Engineer: The target is a DUF3783 domain-containing protein from Lachnospiraceae, possibly just one domain of it: MIKTNGEQVLLYGMKDLEKERRLKGILIRMGVRIKNVSFTQCGEKVGYLAGIKGFEPNVSMEEKEPVQEEMMILKGFSNMRLDLLLKEMKKNNARVDLKAIITENNQHWNLWELSEELRKEHEAMKQS

The starting nanobody, numbered sequentially along its chain, is: EVQLVESGGGLVQAGGSLRLSCVASGITLANSFTAWYRQPPGNERDWVATIYRDDSAYADSVKGRFTVSRDNAKNTLYLQMNSLEPEDTATYYCWDNRAKIWGQGTLVTVSS

Computed backbone of the complex, before any changes:
Amino acid sequence: MIKTNGEQVLLYGMKDLEKERRLKGILIRMGVRIKNVSFTQCGEKVGYLAGIKGFEPNVSMEEKEPVQEEMMILKGFSNMRLDLLLKEMKKNNARVDLKAIITENNQHWNLWELSEELRKEHEAMKQS
Amino acid sequence: EVQLVESGGGLVQAGGSLRLSCVASGITLANSFTAWYRQPPGNERDWVATIYRDDSAYADSVKGRFTVSRDNAKNTLYLQMNSLEPEDTATYYCWDNRAKIWGQGTLVTVSS
């Protein structure tokens, strides 16, 4: 379990300005820190993007097509706070399909790797 | 009706420049992932450049020579291509991720 100070959400690639406004409103009201991630940072590790100690910027980033999907990356949430966030997002029509909680494993992935795993998880959930 | 229409392709000598345009109708390009792709003769369609909000990204093969930009008032995506090489010969396509549509393409031929 990663121990971090405070709740943070990394937002990537939001495509709908009104939805983004509603989502950020929820996060602000909950006291959650917001970090907007540039699509030029797809090669950076999640841990670096989230400011986790011990991560350095990727000095040999591959230049390839950026991820073109909306993503939320969550740091520092308890189960209860995560449940509240998800309920508020549903209530306010602020759905983001690809969501991840930072783990010991995925903090070492870049956004291309993370998005691929989230895509697989999202497709599996549609069948349940 | 939703459309993307590319223009500005043509024949140019190596070392030359061209500017491609992609005019969108029926959709707004602002705040969308909008990209250029190219398909060399007999090959797969390859990513060239993407613009989203204030950021742009480029394939290694074009970095430093090509510049993508968007004019939101004209709802138009541009690709400025400088220092063209024969390997840049391809049909260039505009793509918008919000609408999930392609343009019909514009042919660029770079002669040696």

How does it sit?

Analyst: Structures here are computed, as is every verdict on whether binding improves, worsens or holds. The nanobody lies mostly across target loops. Its CDR2 covers target F39 and reaches helical E20, CDR1 and CDR3 meet K15 and Q68, and framework Y37 and W47 rest along K64 to P66.

Engineer: What does A57I do? In CDR2, binder A57 rests on target F39.

Analyst: Predicted affinity is about level, so the starting design remains the baseline. Isoleucine also reaches target E63 and P66, and binder D60 no longer sits near the like-charged E63, with no net benefit.

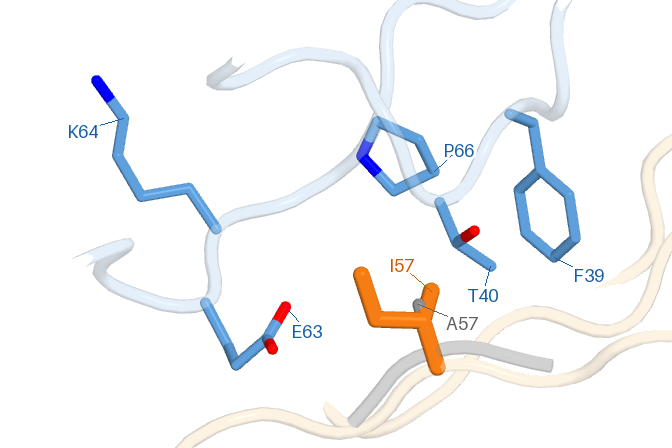
A57I with target F39, T40, E63, K64 and P66; close-ups show old side chains gray, new ones orange and target residues blue. In every panel, a dashed line is a polar contact in that particular model; a bond that most other predictions lack is treated as absent in the text.

Engineer: And T34V+S56T? Binder T34 has no steady target contact, and S56 grazes target F39 and T40.

Analyst: The calculation is indifferent, and the baseline stays. Both replacements remain as peripheral as the originals, which probably explains it.

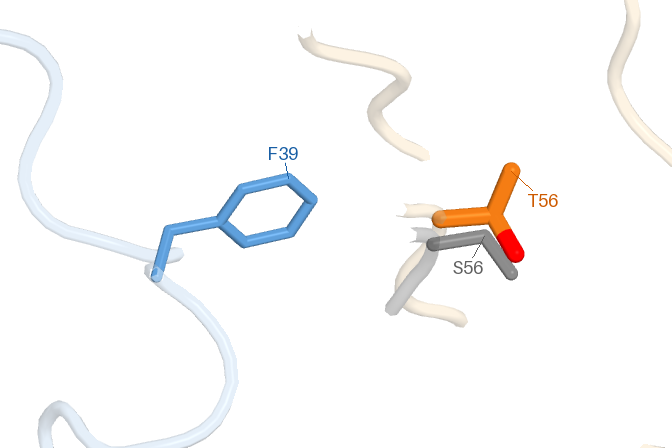
S56T beside target F39.

Engineer: In CDR3, W95 hydrogen-bonds to target Q68. What about W95R?

Analyst: That is a predicted gain and becomes the baseline. Arginine makes no steady target contact, and binder R98 loses its hydrogen bond to the target K15 backbone. However, binder K100 no longer sits close to K15, so relief of charge repulsion may contribute.

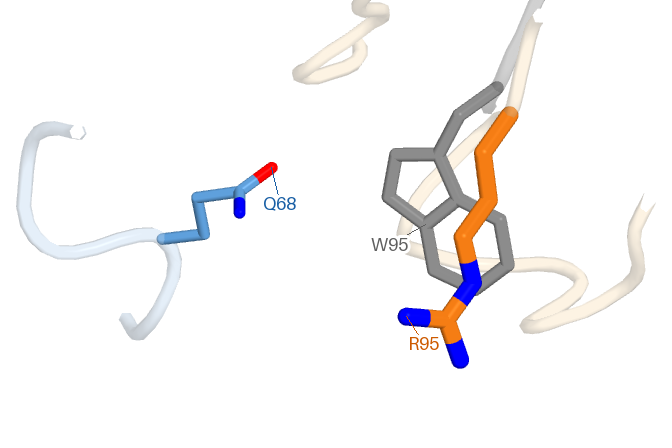
W95R beside target Q68.

Engineer: How does T50L+R98W fare? Binder T50 lies against target F39 and P66, while R98 now only brushes K15.

Analyst: The modelled interaction gets weaker, so both are dropped. Leucine adds target Q68 and tryptophan lies against K15 and D16, but binder N31 loses a hydrogen bond that the baseline makes to the K15 backbone. The added bulk may displace it, though either substitution could be responsible.

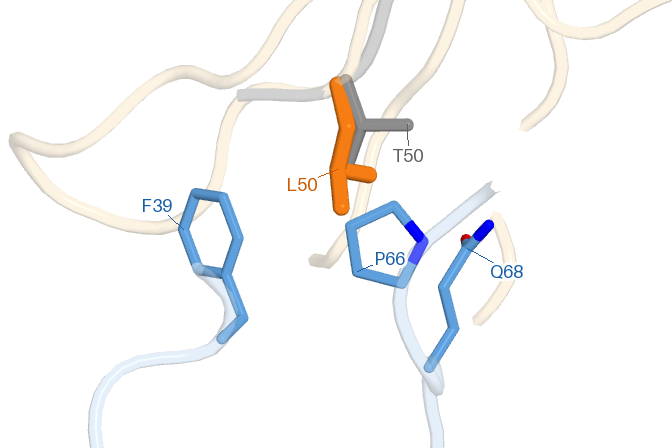
T50L with target F39, P66 and Q68.

Engineer: Binder R53 forms a salt bridge with target E20 and a hydrogen bond to the M14 backbone. What happens with R53W?

Analyst: A large predicted loss follows, and arginine stays. The mutant cannot be placed reliably on the target. Tryptophan has neither arginine's charge nor its flexible reach, so it likely removes an anchor.

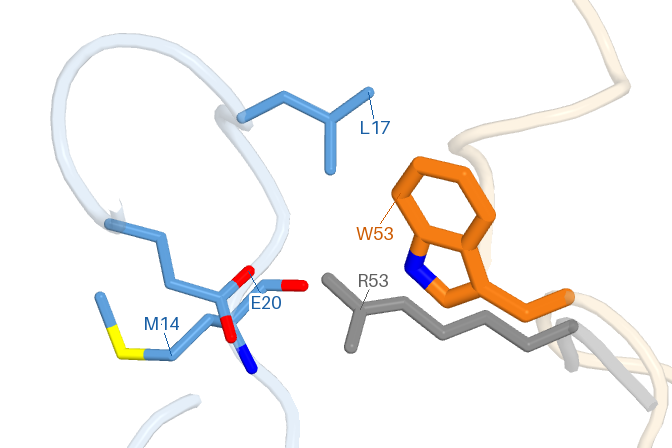
R53W, laid onto the earlier design's pose, with target M14, L17 and E20.

Engineer: What about F33L+T50L? In CDR1, F33 contacts target G13, K15, F39 and Q68, and T50 contacts F39 and P66.

Analyst: The calculation strongly disfavors the pair, leaving the baseline as it is. No dependable binding arrangement emerges. T50L alongside R98W still gave one, which casts suspicion on F33L without isolating it.

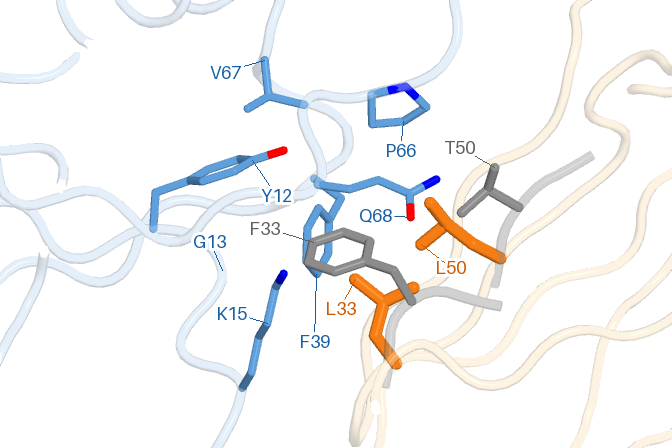
F33L+T50L with target residues including F39, P66 and Q68.

Engineer: And F33L+T50H, replacing those same two neighbours of target F39?

Analyst: Predicted affinity falls sharply, and neither is kept. The placement is again uncertain. Changing both side chains may spoil their joint fit around F39.

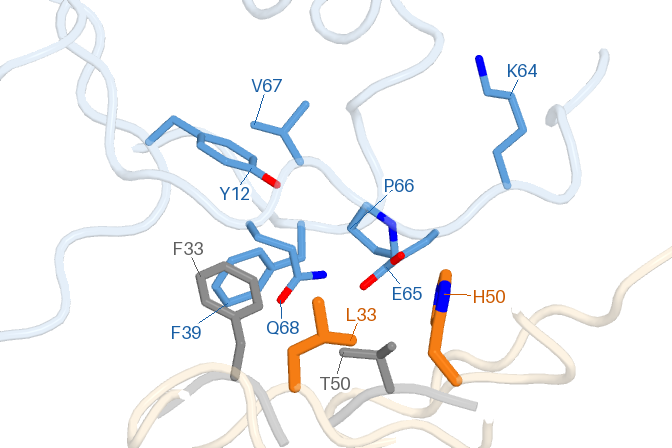
F33L+T50H with target residues including Y12, F39, P66 and Q68.

Engineer: F33K+R53M replaces the binder's ring against target F39 and its salt bridge to E20. How does it do?

Analyst: It is predicted to destabilize the complex severely and is discarded. With no trustworthy pose, I can only infer reasons: lysine brings positive charge near target K15, and methionine cannot pair with E20.

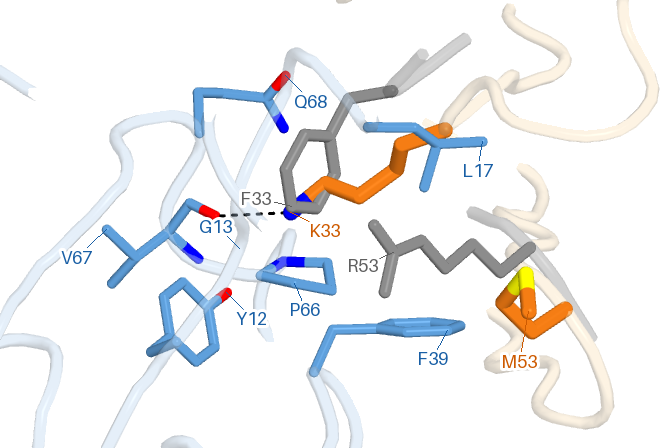
F33K+R53M with target residues including G13, L17, F39 and Q68.

Engineer: What of F33I+Y58I? Binder F33 spans target G13, K15, F39 and Q68, whereas Y58 skims E63.

Analyst: The modelled interaction gets much weaker, so the baseline holds. I33 keeps K15 and F39 but loses G13 and Q68, and binder A57 leaves F39. Binder D55 gains contact with target S38 and N97 a hydrogen bond to Q68, evidently without compensating. I58 stays marginal. Branched isoleucine may fit position 33 poorly, though losing Y58 could matter too.

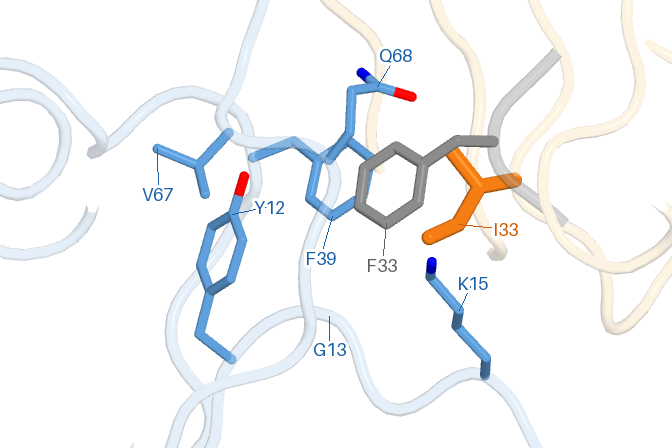
F33I with target residues including G13, K15, F39 and Q68.

Engineer: Binder N31 hydrogen-bonds to the target K15 backbone and touches L17, and D55 hydrogen-bonds to S38 and touches F39. What does N31D+D55N do?

Analyst: Predicted affinity hardly moves, and the baseline is unchanged. Both hydrogen bonds go while the L17 and F39 contacts remain, suggesting that neither bond is essential.

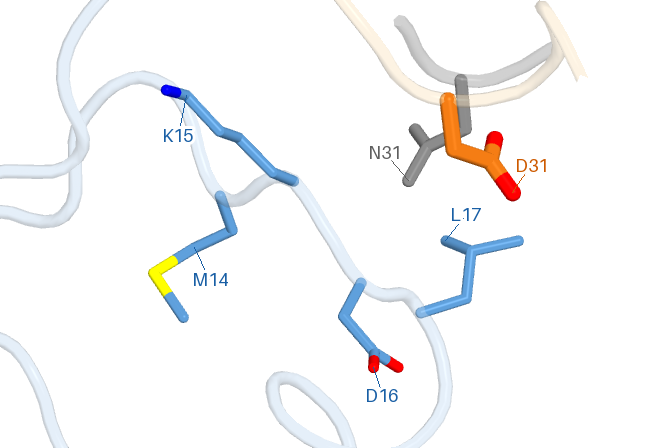
N31D with target M14, K15, D16 and L17.

Engineer: And Y52F+D55E? Binder Y52 lies against target G13 and F39 and hydrogen-bonds to the M14 backbone, while D55 meets S38 and F39.

Analyst: The pair is favored by the calculation, and both join W95R in the baseline. F52 gives up the hydrogen bond, keeps G13 and F39, and adds K15. E55 preserves aspartate's contacts. The ring may settle better without its hydroxyl, or the longer acid may reach S38 more easily; their effects cannot be separated.

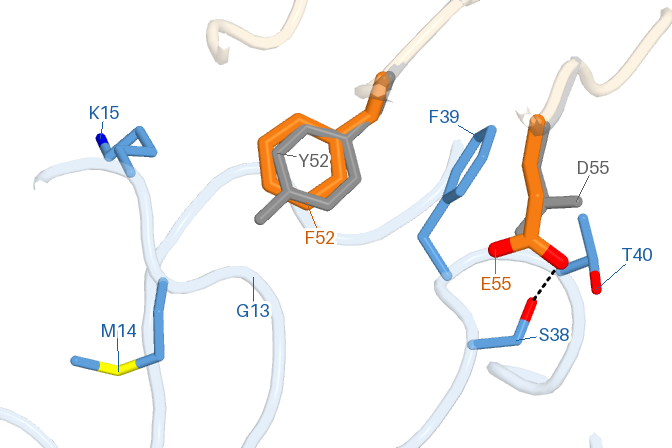
Y52F+D55E with target G13, M14, K15, S38, F39 and T40.

Engineer: How about F52N+A57R? Binder F52 now touches target G13, K15 and F39, and A57 touches F39.

Analyst: It brings a large predicted loss and is set aside. N52 retains only F39, and R57 adds T40. Binder T50 leaves F39, and N31 loses its bond to the K15 backbone. Removing the ring probably leaves a gap, although arginine may also crowd the site.

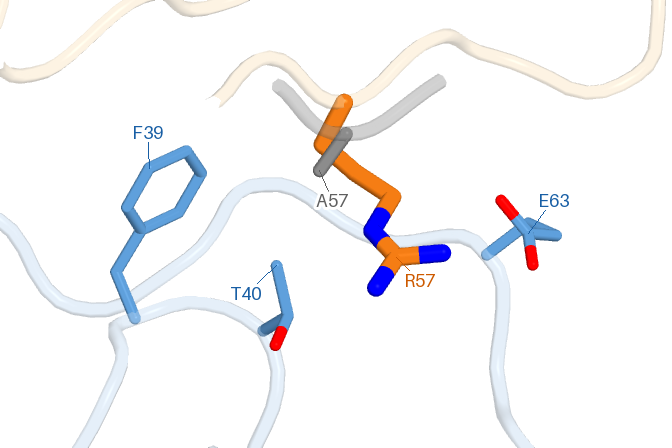
A57R with target F39, T40 and E63.

Engineer: In this baseline, F33 contacts target Y12, G13, K15, F39 and Q68. What does F33S do?

Analyst: Predicted affinity falls, so phenylalanine stays. Serine merely grazes K15. Binder N31 loses its backbone bond and T50 leaves target P66, while A57 picks up P66 and E55 leans on S38. This lone substitution suggests that position 33 needs enough bulk to fill its space.

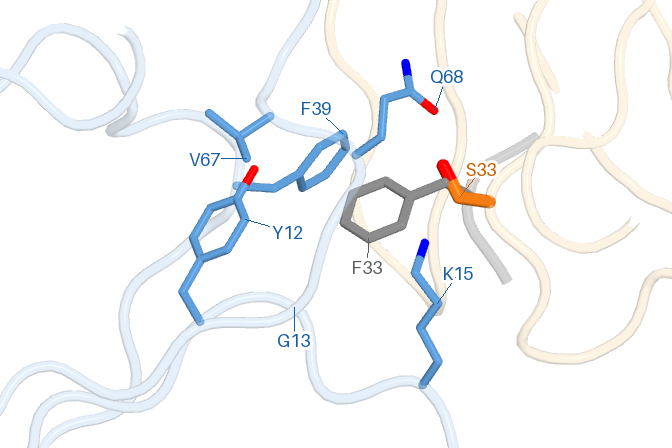
F33S with target residues including Y12, G13, K15, F39 and Q68.

Engineer: And S56L+N97T? Binder S56 skims target F39 and T40, and N97 hydrogen-bonds to K15 and touches Q68.

Analyst: No appreciable change is predicted, and neither is adopted. L56 stays at the edge, T97 keeps Q68 without the K15 bond, and binder E55 gains contact with target S38. That neutral bond to K15 seems dispensable.

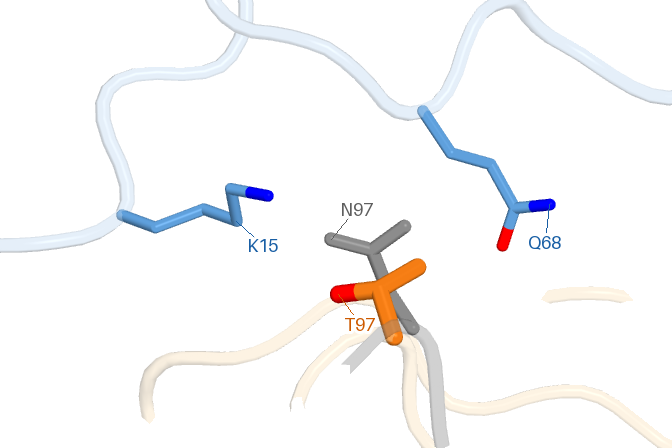
N97T with target K15 and Q68.

Engineer: What about F33M+N97D? Binder F33 reaches from target Y12, G13 and K15 across to F39 and Q68, and N97 meets K15 and Q68.

Analyst: This mutant is predicted to stabilize the complex and becomes the baseline. M33 keeps just F39 and Q68, D97 forms a salt bridge with K15 while still touching Q68, and binder E55 gains target T40. Charge pairing plausibly helps, and flexible, unbranched methionine may fit where leucine and isoleucine struggle, but neither substitution is isolated.

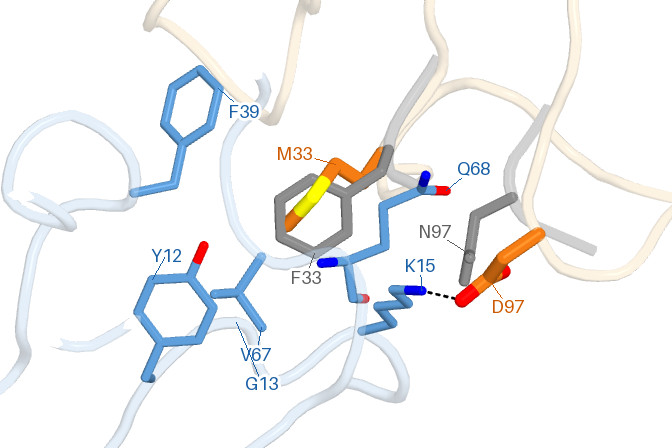
F33M+N97D with target residues including K15, F39 and Q68.

Engineer: How does N31P+R53W fare? Binder N31 engages the target K15 backbone and L17, and R53 engages the M14 backbone and E20.

Analyst: The calculation heavily disfavors it, and the baseline stands. The complex has no reliable geometry. R53W alone had the same effect earlier, so proline's share is unknown.

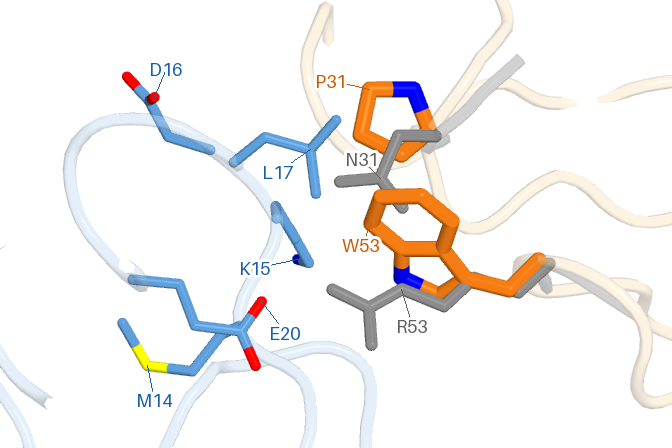
N31P+R53W with target M14, K15, D16, L17 and E20.

Engineer: Which design comes out best overall?

Analyst: F33M+Y52F+D55E+W95R+N97D, with a large predicted gain over the start and a confidently modelled interface: EVQLVESGGGLVQAGGSLRLSCVASGITLANSMTAWYRQPPGNERDWVATIFRDESAYADSVKGRFTVSRDNAKNTLYLQMNSLEPEDTATYYCRDDRAKIWGQGTLVTVSS

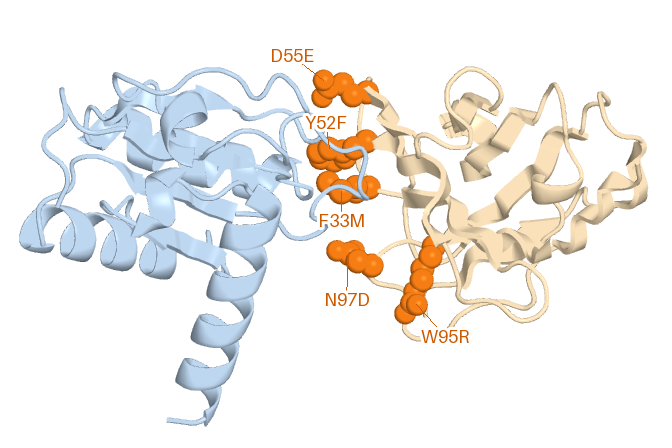
The whole final complex, with the target pale blue, the binder pale orange and side chains differing from the start as orange spheres.

Engineer: So what does this target want from a binder?

Analyst: The predictions favor nonpolar cover for target F39, from methionine or phenylalanine at binder position 33 and an aromatic ring at 52, with the small T50 and A57 alongside. Around that, they favor R53 paired with target E20, an acid at 97 facing K15, and glutamate at 55 reaching S38, though D97 and E55 each arrived with a partner. Arginine is preferred to tryptophan at 95, apparently indirectly. Binder Y37, W47 and K63 hold the target's E63 to Q68 loop, but were never varied.

The calculations argue against replacing R53 with an uncharged side chain or shrinking 33 to serine. Less certainly, because they come in pairs, avoid branched or charged residues at 33, extra bulk at 50, and losing the ring at 52. Extra contacts alone do not guarantee a predicted gain.